Single-residue edits to a minibinder against HutD

The target was the HutD protein from Pseudomonadota.

Target sequence: MTATGIFRLSDRVFRPWKNGGGETAEIAVSPLGADFESFDWRISTAIVATSGPFSAFPGVDRVLTVLEGGAMVLSVGGQDQRLDAAGEPFSFPGDIPAAAQLEGEALLDFNVMVRRPLLAEVLRGPLDPDRRGANERARLALLLEDRAGLRRLDLIDLQAAAPSLVATLAGASVLDVRISG

Starting binder sequence: MWEERLEYYEGDVAEAYYIFASDALGDDDAADRIYDSMSEEDRAKAEELAKNDLKAFMYWMIEEYGMI

In silico complex, binder last:
């Protein structure tokens, strides 16, 4: 547990997939210590080096963003969506078949999973820490630039972090994660 | 989705692998390929889970052999 609401890139533990072709690091989960069966929401990042199916999770919605590297064509329920580092976060049902076809080099992604009826919204853009929504369960920012002594790809829990730190993040380039419900 | 299968599942290990391939991965033909890729130790663990608790089998397989 971080006492300050900061999940640093330097603390991230990537674990290789047993079937090869990539590795995943869990960044944050709620409730703390929850597993795949019990999480309300889960945030992770993965190095995807091979094309293949993403696992389906009962009752889960996902928002997937490519952070860097190559592009993928994500097939979800027979519909294709191309994702690359310039694109917007993409929301899809995590409990129907999905697969990635890489278009070249490996990529790093950012994955937000919520169990229904929670909702996830991930927005690219400058952080407005005063932007509030109804029934906000969690609000987090993934830095897309170095800022205020934090590094690109650090994740900050905006509800747990010191208000003075949150204030210094206003206007930073981020993925702005809101989980409501 | 495999939660619906829990009502009818009777502990057939081969069927558990088919359910994982079909419902979690969306690839009906993957079951044998996945099984063949697993260590003997993992096969024994998976068999024990499949015989006793399909839900536990599914989540263990997702964690160990799934792409997240």

Nothing was measured in the laboratory: all structures and outcomes were computational predictions.

1. The first candidate carried I68A at the binder's C-terminus, where Ile68 lay against target Phe36 and Phe57 and hydrogen-bonded through its backbone to target Arg62. Under this edit, predicted affinity held steady, and the starting design remained the incumbent. Alanine kept the backbone bond but gave up the aromatic contacts. Binder Ile62 now reached target Phe36, which may have compensated.

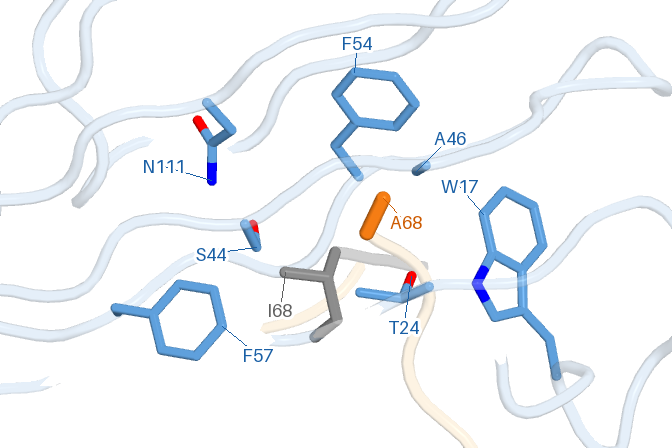
I68A, with the old side chain in gray, the new one in orange, and target residues including Trp17, Phe54 and Phe57 in blue. These views use one predicted model apiece and draw its polar contacts as dashes; only those that persist from model to model count as bonds in the text.

2. E63I replaced Glu63, which rested against target Phe36 from the binder's fifth helix. Modelled binding dropped, and the edit was discarded. Isoleucine still touched Phe36, so the contacts did not explain the loss.

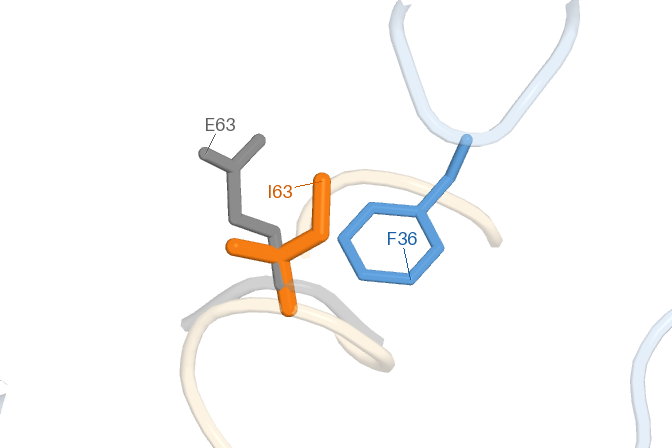
E63I beside target Phe36.

3. D28E lengthened Asp28, a binder loop residue with no stable target contact. Judged against the incumbent, it conferred no change in predicted binding and was not kept. Glutamate likewise made no lasting contact, consistent with a position outside the interface.

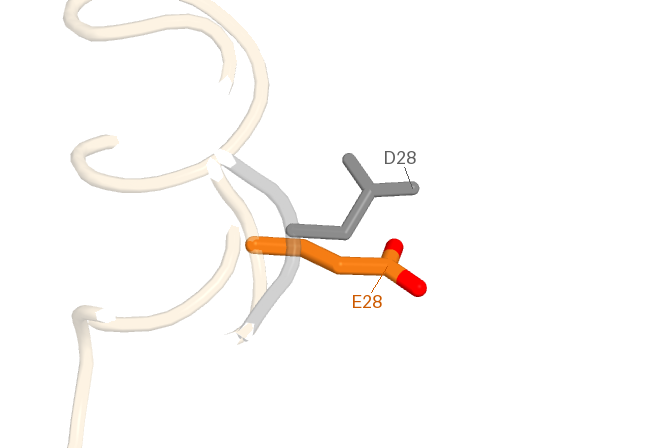
D28E, with no target residue near enough to show.

4. A24I enlarged Ala24 in the binder's second helix, whose backbone hydrogen-bonded to that of target Ala56. This candidate was predicted to bind about as tightly as the incumbent, which stayed in place. Isoleucine preserved the bond and added contact with target Ser55. Elsewhere, binder Ile62 traded target Ser55 for Phe36, while binder Met1 and Tyr59 lost target Asp95 and Pro58, respectively. The gains and losses may have cancelled.

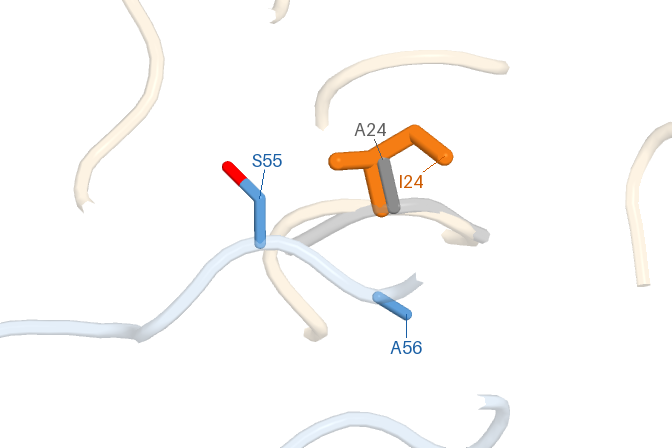
A24I with target Ser55 and Ala56.

5. M67V altered the binder's C-terminal loop, where Met67 touched target Trp17, Gly52, Pro53 and Phe54 and made backbone hydrogen bonds to Ser55. Under this edit, computed affinity was essentially unchanged, and methionine was retained. Valine no longer reached Gly52 or Pro53, but it kept the aromatic contacts and backbone bonds, which apparently sufficed.

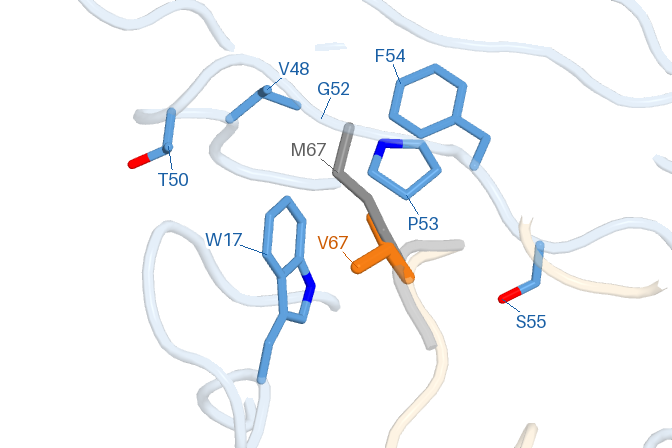
M67V among target residues including Trp17, Pro53, Phe54 and Ser55.

6. M67R placed arginine at the same position, where methionine lay between target Trp17 and the loop from Gly52 to Ser55. Predicted binding rose, and this candidate became the incumbent. Arginine preserved methionine's contacts and added hydrogen bonds to target Thr50 and to the backbones of Thr50 and Pro53. Binder Ile62 also gained contact with target Phe36. Arginine's long aliphatic stem probably stood in for methionine, while its guanidinium group supplied donors for the loop's oxygen atoms, something neither methionine nor valine could do.

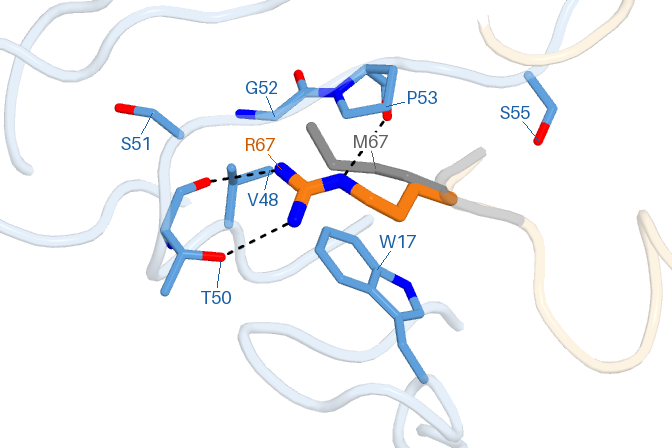
M67R with target residues including Trp17, Thr50, Pro53 and Ser55.

7. L25K put a charge in place of Leu25, a binder loop residue that leaned on target Pro53. Relative to the incumbent, it diminished predicted binding and was rejected. Lysine hydrogen-bonded to the Pro53 backbone but lost the packing, and binder Ile62 parted from target Phe36. The polar bond seemed a poor exchange for nonpolar contact with proline.

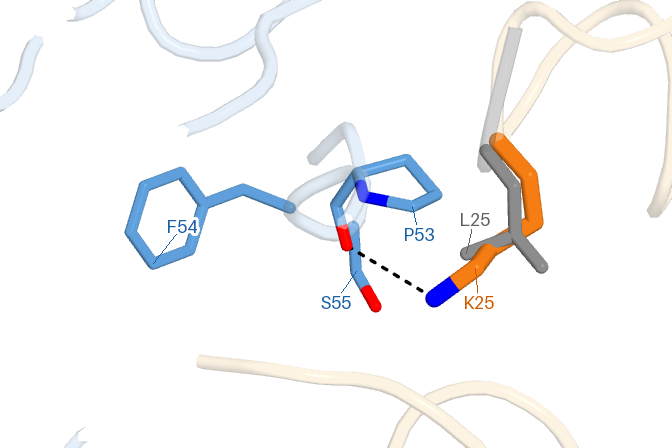
L25K near target Pro53, Phe54 and Ser55.

8. L25A cut the same leucine, in contact with target Pro53, back to a methyl side chain. The resulting sequence was predicted to bind more loosely, so leucine stayed. Alanine only grazed Pro53. Together with the lysine result, this suggested that the position needed enough nonpolar bulk to cover the proline.

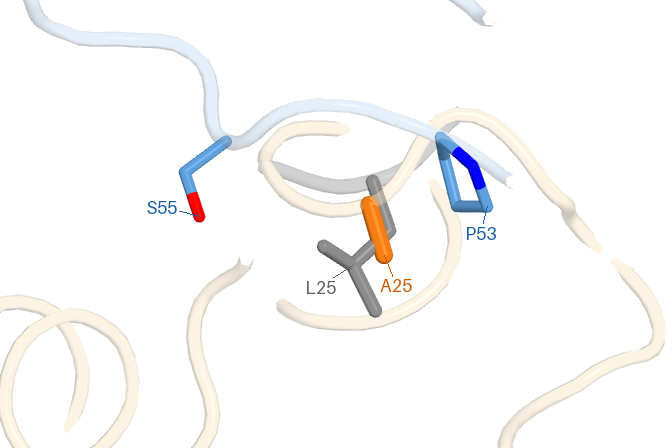
L25A near target Pro53 and Ser55.

9. A24V changed binder Ala24, the backbone partner of target Ala56. Under this edit, predicted affinity went up, giving a new incumbent with both A24V and M67R. Valine kept the backbone bond and settled against target Ser55, which binder Ile62 released. Isoleucine had reached Ser55 too, without benefit, so that contact alone was no explanation. The smaller valine may have fitted with less disturbance, since binder Tyr59 stayed on target Pro58, although the two edits were also made in different incumbents.

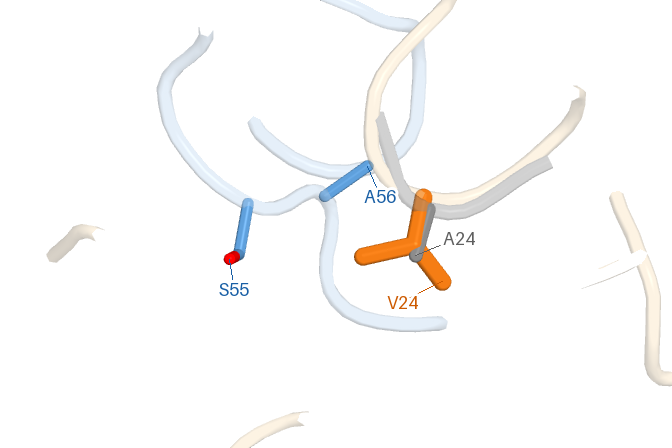
A24V with target Ser55 and Ala56.

10. Y59L replaced Tyr59 of the binder's fifth helix, which spanned target Phe36, Glu37 and Pro58. Modelled binding dropped sharply, and tyrosine was kept. Leucine touched only Glu37. The aromatic ring was probably needed to bridge Phe36 and Pro58, which belong to separate target loops.

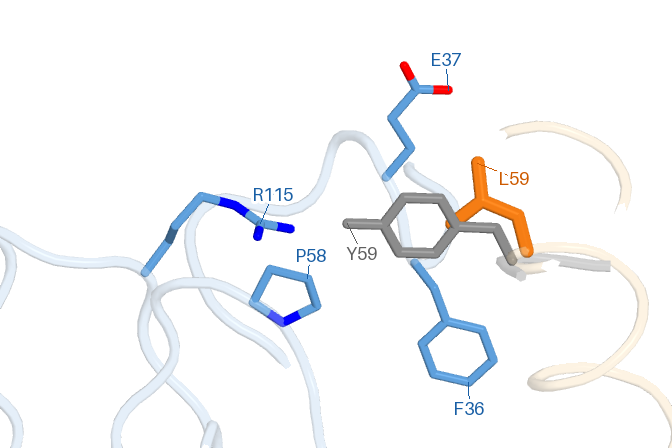
Y59L with target Phe36, Glu37, Pro58 and Arg115.

11. L25I exchanged the binder leucine on target Pro53 for its isomer. Compared with the incumbent, it made no appreciable difference to predicted binding and was not adopted. Isoleucine also covered Pro53, suggesting that nonpolar bulk mattered more than the pattern of branching.

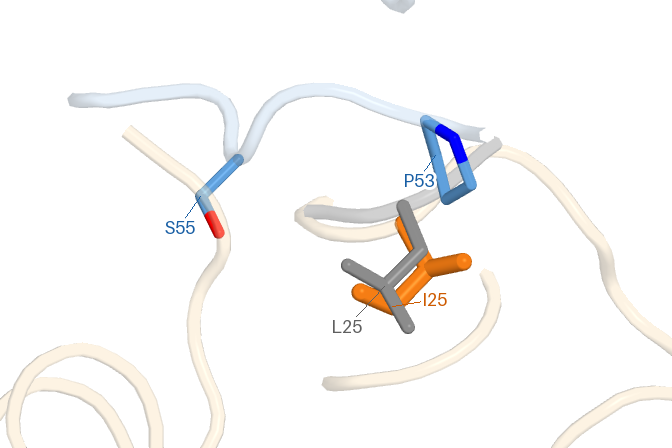
L25I beside target Pro53 and Ser55.

12. E64L replaced Glu64 in the binder's fifth helix, which lay alongside target Lys18 and formed a salt bridge with it. This sequence was computed to bind more loosely and was set aside. Leucine still touched Lys18 but could not pair with its charge, making the lost salt bridge the likely cause.

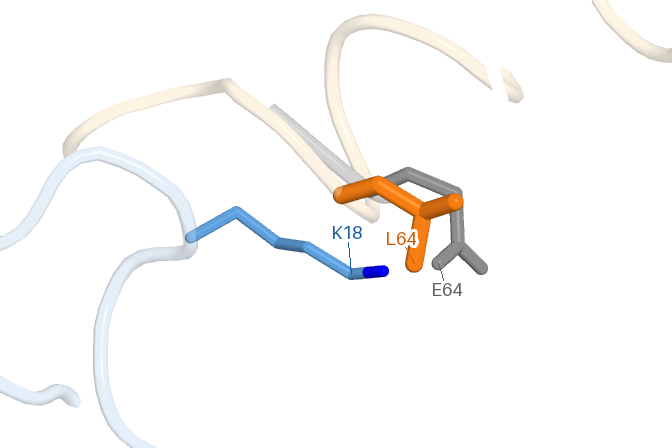
E64L beside target Lys18.

13. D32E extended Asp32 in the binder's third helix, a residue without a persistent target partner. Predicted affinity held steady under the edit, and the incumbent stood. Glutamate found no partner either, so this conservative exchange presumably left the interface alone.

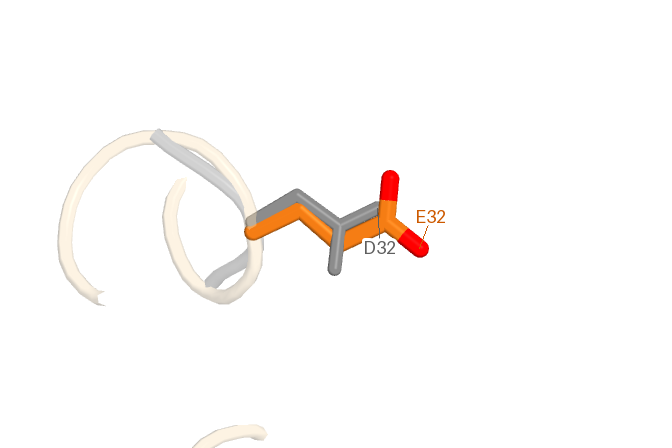
D32E, with no target residue within drawing range.

14. L25M substituted a flexible nonpolar chain for the binder leucine against target Pro53. Expected binding stayed level, and leucine again remained. Methionine touched both Pro53 and Ser55, and binder Glu63 gained a salt bridge with target Arg15. These additions brought no evident benefit, and preserved packing against Pro53 seemed the more important feature.

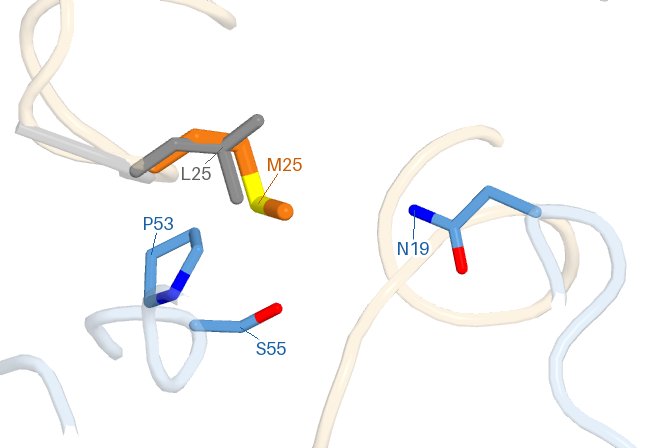
L25M with target Asn19, Pro53 and Ser55.

15. G26V added a side chain to Gly26, a binder loop residue that only brushed target Pro97. Judged against the incumbent, it greatly diminished predicted binding and was discarded. Valine made fuller contact with Pro97, but neighbouring binder Leu25 lost its hold on target Pro53. Glycine permits backbone angles unfavourable to valine, so the edit may have distorted the loop.

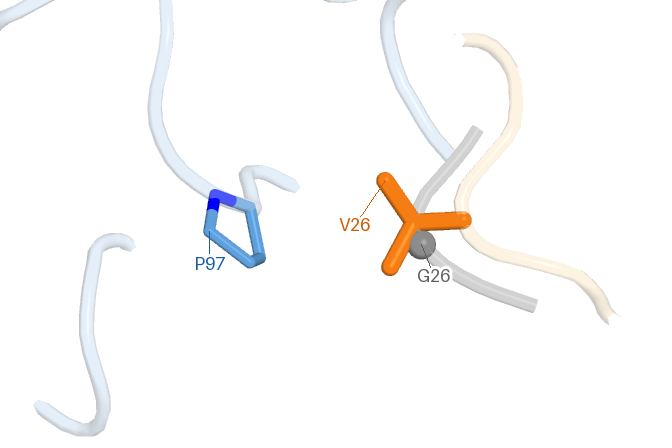
G26V beside target Pro97.

The best design overall was candidate 9, which carried A24V and M67R. It was predicted to bind far better than the starting design, and its interface was modelled with confidence.

Final binder sequence: MWEERLEYYEGDVAEAYYIFASDVLGDDDAADRIYDSMSEEDRAKAEELAKNDLKAFMYWMIEEYGRI

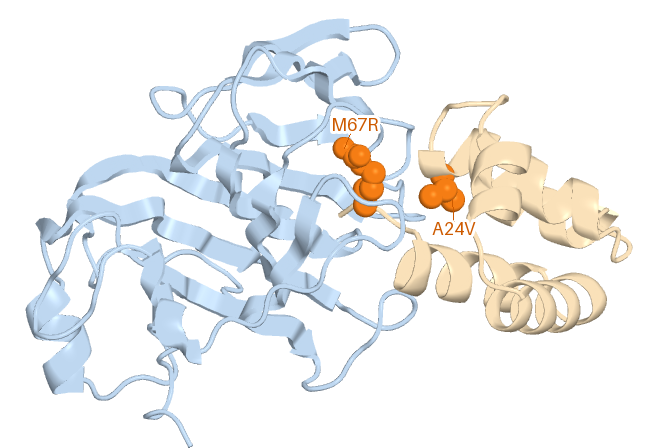
The final complex, with the target in pale blue, the binder in pale orange, and the side chains changed by A24V and M67R as orange spheres.

Taken together, the predictions favoured a binder that engaged the HutD loop from Thr50 to Pro58 while also holding target Phe36 and Lys18. At binder position 67 they favoured arginine, which combined packing with hydrogen bonds to target Thr50 and Pro53. Position 24 did best with a compact valine against target Ser55, and position 25 needed a sizeable nonpolar residue over target Pro53, whether leucine, isoleucine or methionine. In the binder's fifth helix, the preferred residues were an aromatic Tyr59 across target Phe36 and Pro58, an acidic Glu64 opposite target Lys18, and, for unclear reasons, glutamate over isoleucine at 63. The final model also placed the binder's N-terminus on target Pro58 and paired binder Asp42 and Lys55 with target Lys18 and Glu37, respectively, though no edit tested these positions.

The predictions weighed most heavily against replacing binder Tyr59 with leucine or Gly26 with valine, and also against removing the charge at 64 or placing lysine or alanine at 25. They were indifferent to trimming binder Ile68 and to lengthening the acids at 28 and 32. Extra contacts did not reliably help, and the edits that the predictions favoured added to what the old residue already did.